# Mutating an antibody Fv against Cas2

The target is the bacterial CRISPR-associated endoribonuclease Cas2.

Target sequence: MISENTKSFVVIAYDITDDKRRRKLAKFLEGYGDRVQYSVFEARLNKRQLMYVAGKIKRLIDEEEDSVRIYVLCNSCVEKIKVIGLGEIFELDFVYII

Starting Fv, with its heavy chain (HC) and light chain (LC) each numbered sequentially: VH: EVQLVESGGGLIQPGGSLRLSCAASGLKRLISEMSWVRQAPGKGLEWVSVILVSGSTSYADSVKGRFTISRDNSKNTLYLQMNSLRAEDTAVYYCARKKQTLESWGQGTLVTVSS VL: DIQMTQSPSSLSASVGDRVTITCQASQDVYDLLNWYQQKPGKAPKLLIYDADNLQTGVPSRFSGSGSGTDFTFTISSLQPEDIATYYCQQLFSYPRTFGQGTRLEIK

Folding the sequences together gives this model.
Amino acid sequence: MISENTKSFVVIAYDITDDKRRRKLAKFLEGYGDRVQYSVFEARLNKRQLMYVAGKIKRLIDEEEDSVRIYVLCNSCVEKIKVIGLGEIFELDFVYII
Amino acid sequence: EVQLVESGGGLIQPGGSLRLSCAASGLKRLISEMSWVRQAPGKGLEWVSVILVSGSTSYADSVKGRFTISRDNSKNTLYLQMNSLRAEDTAVYYCARKKQTLESWGQGTLVTVSS
Amino acid sequence: DIQMTQSPSSLSASVGDRVTITCQASQDVYDLLNWYQQKPGKAPKLLIYDADNLQTGVPSRFSGSGSGTDFTFTISSLQPEDIATYYCQQLFSYPRTFGQGTRLEIK
Repeated sequence: MISENTKSFVVIAYDITDDKRRRKLAKFLEGYGDRVQYSVFEARLNKRQLMYVAGKIKRLIDEEEDSVRIYVLCNSCVEKIKVIGLGEIFELDFVYII
Repeated sequence: EVQLVESGGGLIQPGGSLRLSCAASGLKRLISEMSWVRQAPGKGLEWVSVILVSGSTSYADSVKGRFTISRDNSKNTLYLQMNSLRAEDTAVYYCARKKQTLESWGQGTLVTVSS
Repeated sequence: DIQMTQSPSSLSASVGDRVTITCQASQDVYDLLNWYQQKPGKAPKLLIYDADNLQTGVPSRFSGSGSGTDFTFTISSLQPEDIATYYCQQLFSYPRTFGQGTRLEIK
């Protein structure tokens, strides 16, 4: 699905049961993408970056208590994303939306 | 503390089969990421197989199609079914449990494949 | 598969010496690399995870550095109990390959 060198649009959504683990995961993901909701990040990643991010997520979460879903979208699918309410923060510098 | 104890090793002829067990204690359910790692006598460590929390598995090319990793959460036991054994499969087999950055290892069980 | 090459294959050093072991990956593994110690007749023990993080309970004389393809493991002041074989392992992709090992002896 993801080519070796081509970046894909990736949505990372998580449900982390511990505050410390959740904060560490969020801080890590800030290095790769933008936080668009409390537990949702959007990023552009190639295949190797996605493998690395997934590997680090496994270090940061407790797989027996937490869950993370990674959605890889095609370009045409990205064009269909609908934002209702406060949005369009993908490429802007801003304070986090609570 | 989690403790892992391997069993099921022994002497077997080439072409034979063995099933290794790794009993886990100190936890309610064995749903962790679990691995088998082997070490031929006088040689280095060789990664063999993994079973993930999701149940997905992966194998080293040298054992693909001959070995099967599985687990029984009701018995807190990890298994390695080894078929079509060859002389080069002779090794001490370790099981390991990984949770985040923590690792627990068993003490190993010896498998000797010779005629 | 990603090959992991350790250097040297063996070495001898005196108590108090600084010991350095290197590990080279055939492909970029970022910082997803562990270092293990194995004493004769024993299971491996994790010392360093993710290139430079000291595992809980491991003495501070052990350290790691590097990223990408070139990694270094260091014992700052060798102790008698450090006689062992040391292995690196990449955790970037499957199979999660080990280096061939470095046997460390005390002079």

All structures and outcomes here come from comparing computed models of the complex, not from measurement.

## HC S32A, LC Q27M and LC L91F

Were the binder to take on S to A at HC position 32, Q to M at LC position 27 and L to F at LC position 91, the predicted result would be a large loss of binding. In the starting design, HC S32 hydrogen-bonds to Cas2 E64 and LC Q27 to Cas2 R48, while LC L91 grazes Cas2 R59. Alanine and methionine lack those polar groups, but the mutant cannot be placed reliably, so the cause is uncertain.

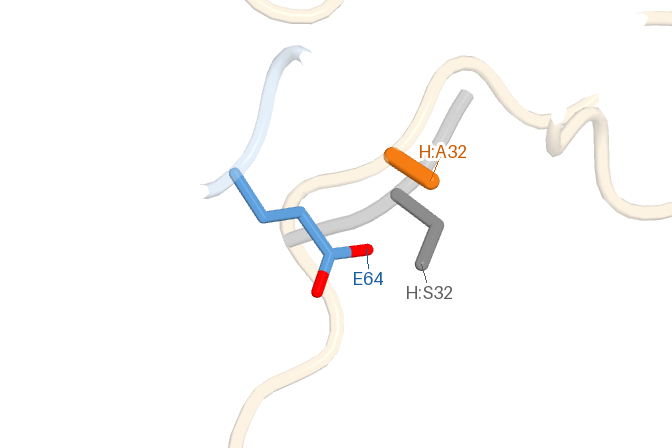
HC S32A near Cas2 E64, overlaid on the earlier pose, with the old side chain gray, the new one orange and the target blue. These views use one predicted model apiece and draw its polar contacts as dashes; the text counts only contacts that most of the models share.

## HC L52D

L to D at HC position 52 vs. the current lead: stronger in the prediction. This CDR-H2 leucine only brushes Cas2 K58, and the aspartate makes no stable contact. A negative charge near the lysine may help, though no direct contact explains the gain. The mutant becomes the current lead.

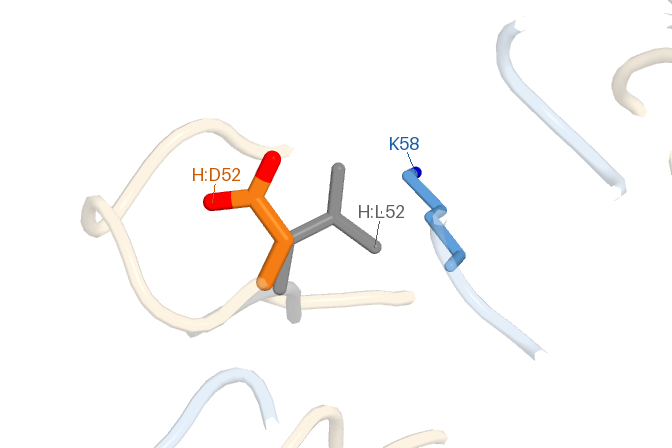
HC L52D with Cas2 K58.

## HC S32N, HC Q100D and LC D31Q

Following S to N at HC position 32, Q to D at HC position 100 and D to Q at LC position 31, predicted affinity falls far below that of the current lead. In the lead, HC S32 bonds to Cas2 E64, HC Q100 in CDR-H3 rests against Cas2 R59, I61 and D62, and LC D31 in CDR-L1 engages Cas2 Y52 and K56. The altered charges may suit these neighbors poorly, but no dependable pose shows which mutation matters.

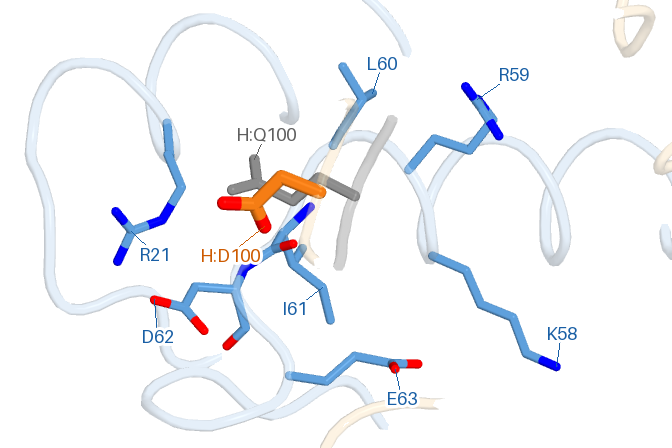
HC Q100D among Cas2 residues including R59, I61 and D62.

## HC I31N, LC D28E and LC D31Y

Were the binder to adopt I to N at HC position 31, D to E at LC position 28 and D to Y at LC position 31, modelled binding would drop sharply. In the lead, HC I31 lies against Cas2 E64, and LC D28 makes a backbone hydrogen bond to Cas2 R48. Tyrosine cannot reproduce the salt bridge from LC D31 to Cas2 K56, one possible cost in a mutant whose placement is uncertain.

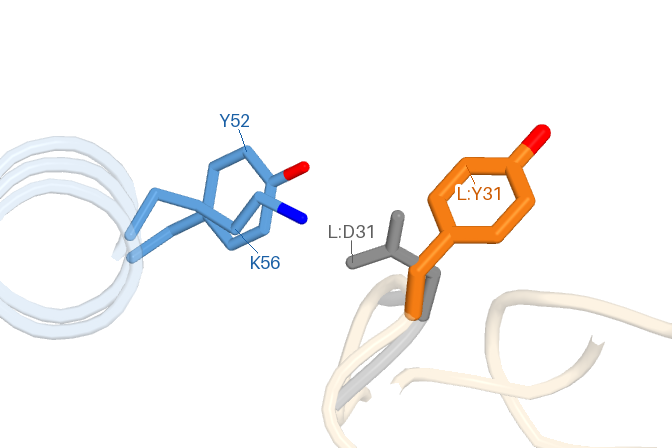
LC D31Y with Cas2 Y52 and K56, overlaid on the earlier pose.

## LC Q27D

Q to D at LC position 27 vs. the current lead: about equivalent in computed binding. A hydrogen bond from this CDR-L1 residue to Cas2 R48 becomes a salt bridge. Charged groups pay a price for shedding water, which may offset the added attraction. The lead keeps its glutamine.

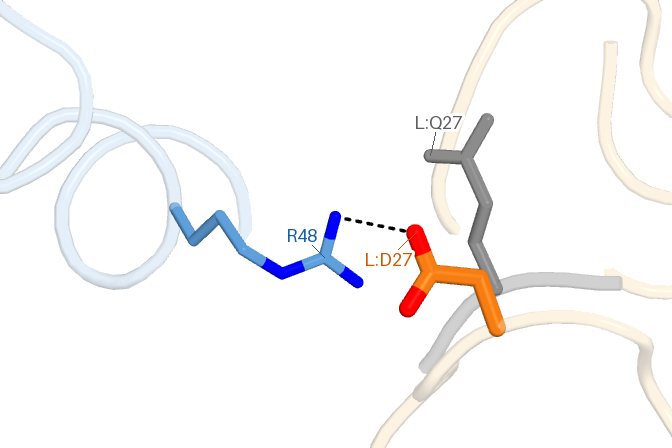
LC Q27D with Cas2 R48.

## HC V53Y

Predicted affinity following V to Y at HC position 53 is roughly maintained. Both side chains lean on Cas2 E63 from CDR-H2, while elsewhere LC L32 loses its packing against Cas2 K56. The larger ring finds no new partner, and the mutation is not kept.

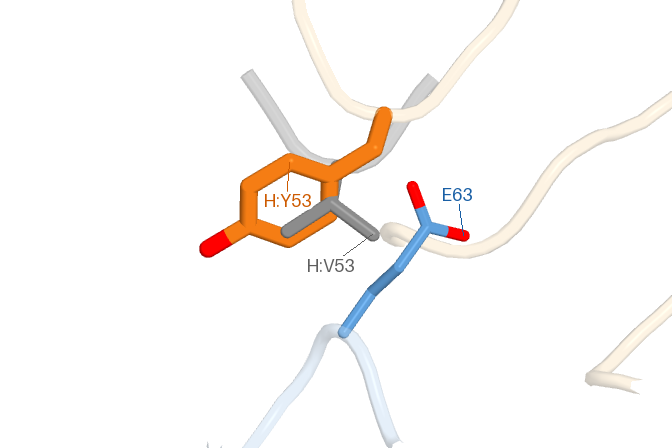
HC V53Y with Cas2 E63.

## LC D31N

Were the binder to take on D to N at LC position 31, the expected result would be a loss of binding. The aspartate packs against Cas2 Y52, hydrogen-bonds to it and forms a salt bridge with Cas2 K56. Asparagine only skims both residues. Since the two side chains are nearly the same size, the negative charge probably holds this arrangement together. The aspartate stays.

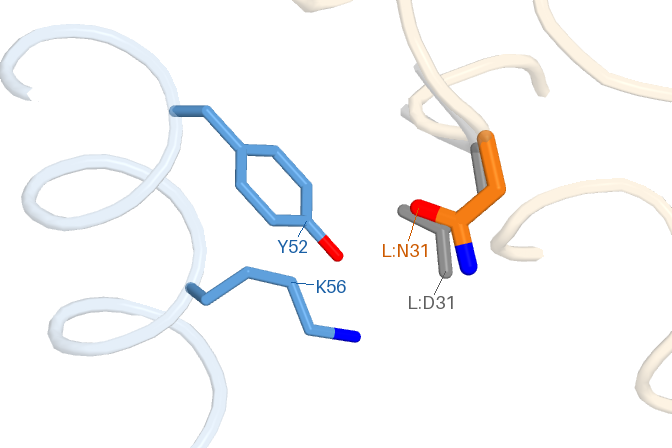
LC D31N with Cas2 Y52 and K56.

## HC I31R, HC K99R and LC Y30M

I to R at HC position 31, K to R at HC position 99 and Y to M at LC position 30 vs. the current lead: predicted to be much weaker. In CDR-H3, HC R99 preserves the salt bridges to Cas2 D62 and E64, and LC M30 still lies against Cas2 Y52. However, HC R31 in CDR-H1 gives up the isoleucine's packing against Cas2 E64, and LC Q27 loses its bond to Cas2 R48. These losses may contribute, but no mutation can be singled out.

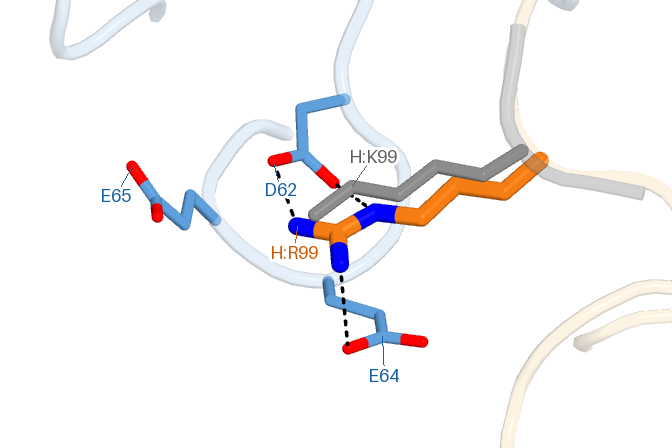
HC K99R with Cas2 D62, E64 and E65.

## HC R29P, HC V53I and LC Y30K

Following R to P at HC position 29, V to I at HC position 53 and Y to K at LC position 30, computed affinity decreases greatly. In the lead, HC R29 has no lasting target contact, HC V53 touches Cas2 E63, and LC Y30 meets Cas2 Y52. Proline could reshape CDR-H1, and lysine brings positive charge toward Cas2 R48. Without a reliable pose, both explanations are conjecture.

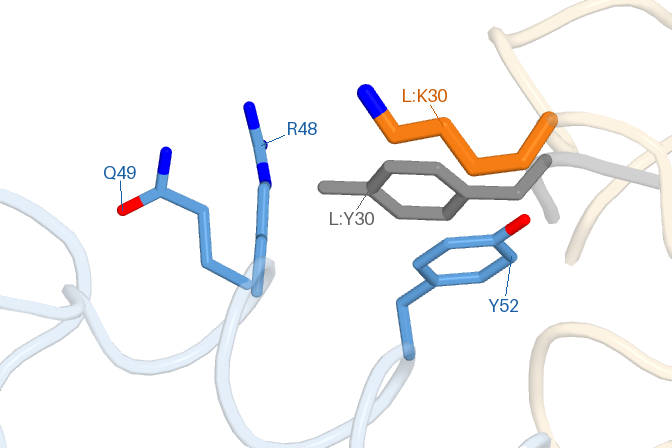
LC Y30K with Cas2 R48, Q49 and Y52.

## HC S32K, LC D31V and LC F92E

Were the binder to acquire S to K at HC position 32, D to V at LC position 31 and F to E at LC position 92, predicted binding would suffer severely. The mutations remove the hydroxyl that bonds to Cas2 E64, the charge paired with Cas2 K56 and the ring that sits against Cas2 R48, M51 and Y52. Any of these could matter, and the mutant's own contacts are unresolved.

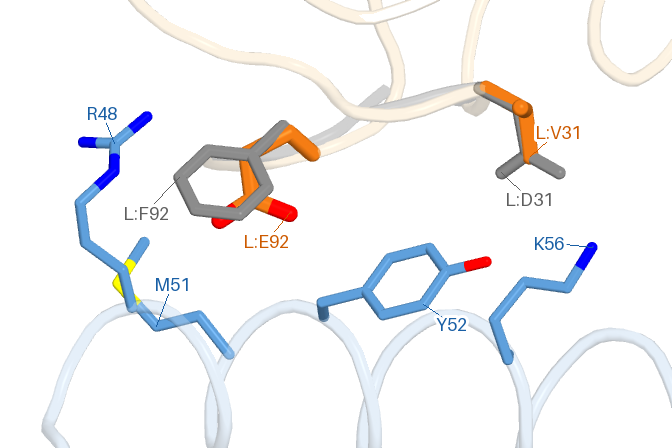
LC F92E and LC D31V with Cas2 R48, M51, Y52 and K56, overlaid on the earlier pose.

## LC Y30F

Y to F at LC position 30 vs. the current lead: essentially equivalent in the model. Phenylalanine preserves this CDR-L1 contact with Cas2 Y52 and also reaches Cas2 R48. The hydroxyl therefore seems dispensable, but removing it brings no clear gain, and the lead retains tyrosine.

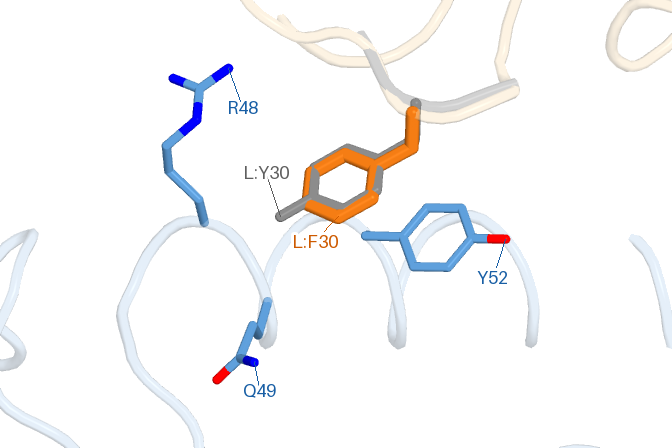
LC Y30F with Cas2 R48, Q49 and Y52.

## LC L91I

Expected affinity following L to I at LC position 91 stays near that of the current lead. Either CDR-L3 side chain scarcely reaches Cas2 R59. Elsewhere, HC Q100 gains hydrogen bonding to that arginine and LC Y49 gains packing against it, while LC D50 stops packing against it and LC L32 against Cas2 K56. The changes appear to cancel, and leucine remains.

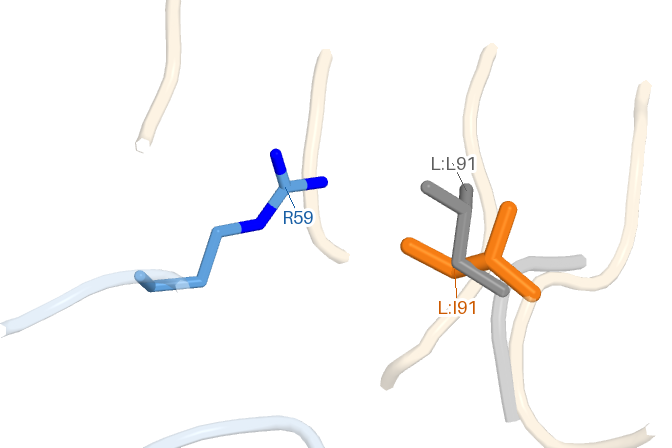
LC L91I with Cas2 R59.

## LC F92S

Were the binder to take on F to S at LC position 92, the result would be a large predicted loss of binding. The CDR-L3 phenylalanine covers a helical patch formed by Cas2 R48, M51 and Y52. With small, polar serine there, no convincing pose emerges. Because this mutation stands alone, it points to the ring's broad nonpolar contact as an anchor.

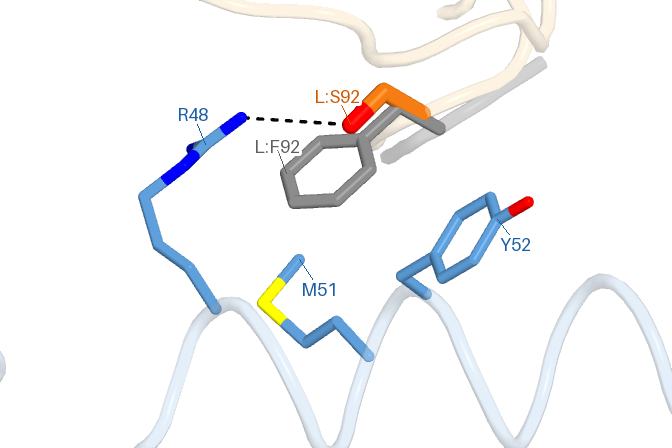
LC F92S with Cas2 R48, M51 and Y52.

## LC L32V

L to V at LC position 32 vs. the current lead: comparable in predicted strength. Leucine in this CDR-L1 position touches Cas2 Y52 and K56, whereas the shorter valine reaches only the tyrosine. Packing against the lysine thus seems to add little. The lead is unchanged.

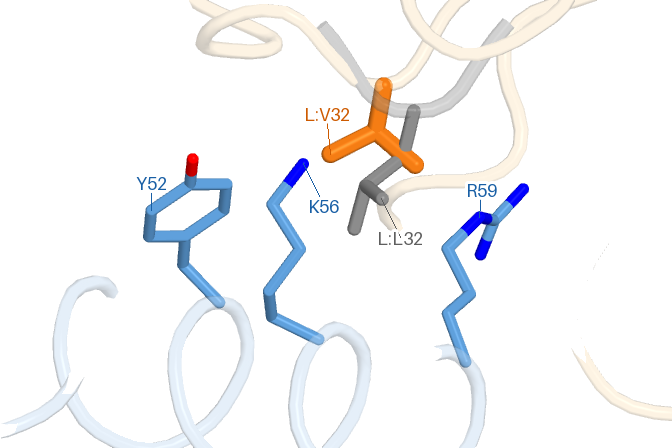
LC L32V with Cas2 Y52, K56 and R59.

## HC V53H, HC S54D and LC Y94F

Following V to H at HC position 53, S to D at HC position 54 and Y to F at LC position 94, predicted affinity increases over the current lead. HC H53 rests on Cas2 E63 as valine did. Neither residue at HC position 54 holds a target contact, and LC F94 in CDR-L3 loses the tyrosine's faint touch on Cas2 K58.

Elsewhere, HC D52 gains a salt bridge with Cas2 K58, while LC L32 loses its packing against Cas2 K56. The mutations may act indirectly by positioning the aspartate, though none can be credited alone. All three pass into the current lead.

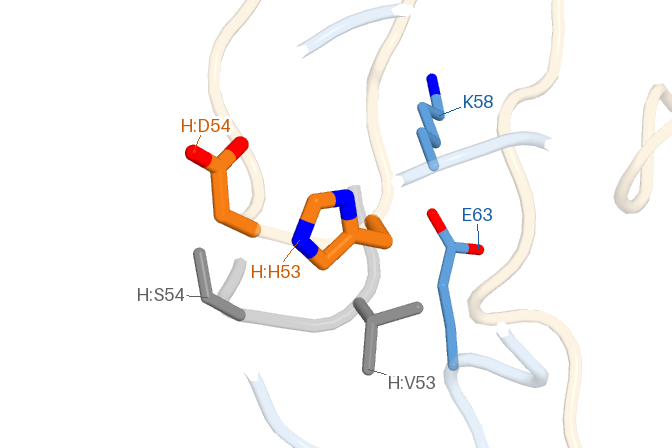
HC V53H and HC S54D with Cas2 K58 and E63.

## LC Q27H, LC L32S and LC F92D

Were the LC to take on Q to H at position 27, L to S at position 32 and F to D at position 92, computed binding would fall steeply. In the lead, LC Q27 bonds to Cas2 R48, LC L32 meets Cas2 Y52 and R59, and LC F92 covers its helical patch. The mutant has no trustworthy pose. Lost nonpolar packing is a plausible cause, consistent with LC F92S.

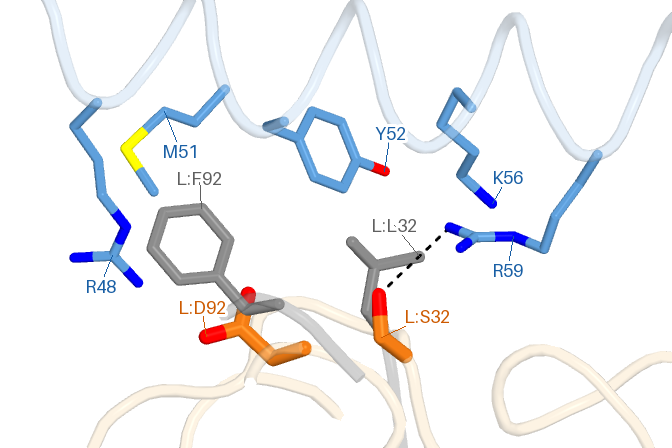
LC F92D and LC L32S with Cas2 R48, M51, Y52, K56 and R59.

## HC I31Y, HC K99R and LC D50G

I to Y at HC position 31, K to R at HC position 99 and D to G at LC position 50 vs. the current lead: far weaker as modelled. In the lead, HC I31 touches Cas2 E64, HC K99 pairs with Cas2 D62 and E64, and LC D50 in CDR-L2 forms salt bridges with Cas2 K56 and R59. Glycine cannot supply those bridges, but the pose is uncertain and the HC mutations may also contribute.

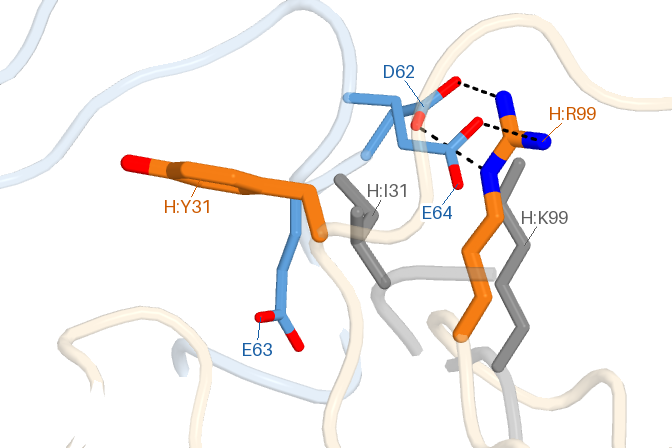
HC K99R and HC I31Y with Cas2 D62, E63 and E64.

## The final design and what Cas2 favors

The best design carries HC L52D, HC V53H, HC S54D and LC Y94F. It is predicted to bind far better than the start, with moderate confidence in its modelled interface.

Final sequence: VH: EVQLVESGGGLIQPGGSLRLSCAASGLKRLISEMSWVRQAPGKGLEWVSVIDHDGSTSYADSVKGRFTISRDNSKNTLYLQMNSLRAEDTAVYYCARKKQTLESWGQGTLVTVSS VL: DIQMTQSPSSLSASVGDRVTITCQASQDVYDLLNWYQQKPGKAPKLLIYDADNLQTGVPSRFSGSGSGTDFTFTISSLQPEDIATYYCQQLFSFPRTFGQGTRLEIK

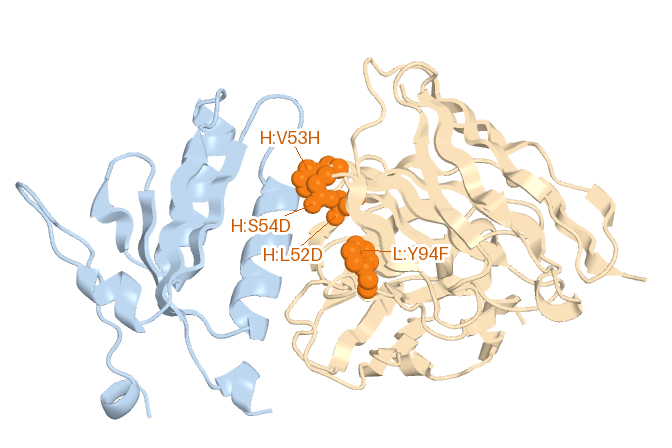
The final complex, with Cas2 pale blue, the Fv pale orange and side chains that differ from the start as orange spheres.

Along the helical surface of Cas2, the predictions favor nonpolar packing beside acidic side chains. The clearest evidence supports a large ring at LC position 92, against Cas2 R48, M51 and Y52, and aspartate at LC position 31, facing Cas2 Y52 and K56. LC D50 complements Cas2 K56 and R59, although its contribution is not isolated.

On the HC side, the favored design pairs HC E33 and D52 with Cas2 K58, and HC K99 with the acidic Cas2 loop residues D62 and E64. HC I31, H53 and Q100 pack along the same loop. Both predicted gains involve CDR-H2 mutations and leave the main LC contact residues intact.

The predictions tolerate LC Q27D, Y30F, L32V and L91I, as well as HC V53Y, without rewarding them. They disfavor neutralizing LC D31 or replacing LC F92 with a small polar or acidic residue, and every mutant that alters several established contact residues at once is predicted to bind far more weakly.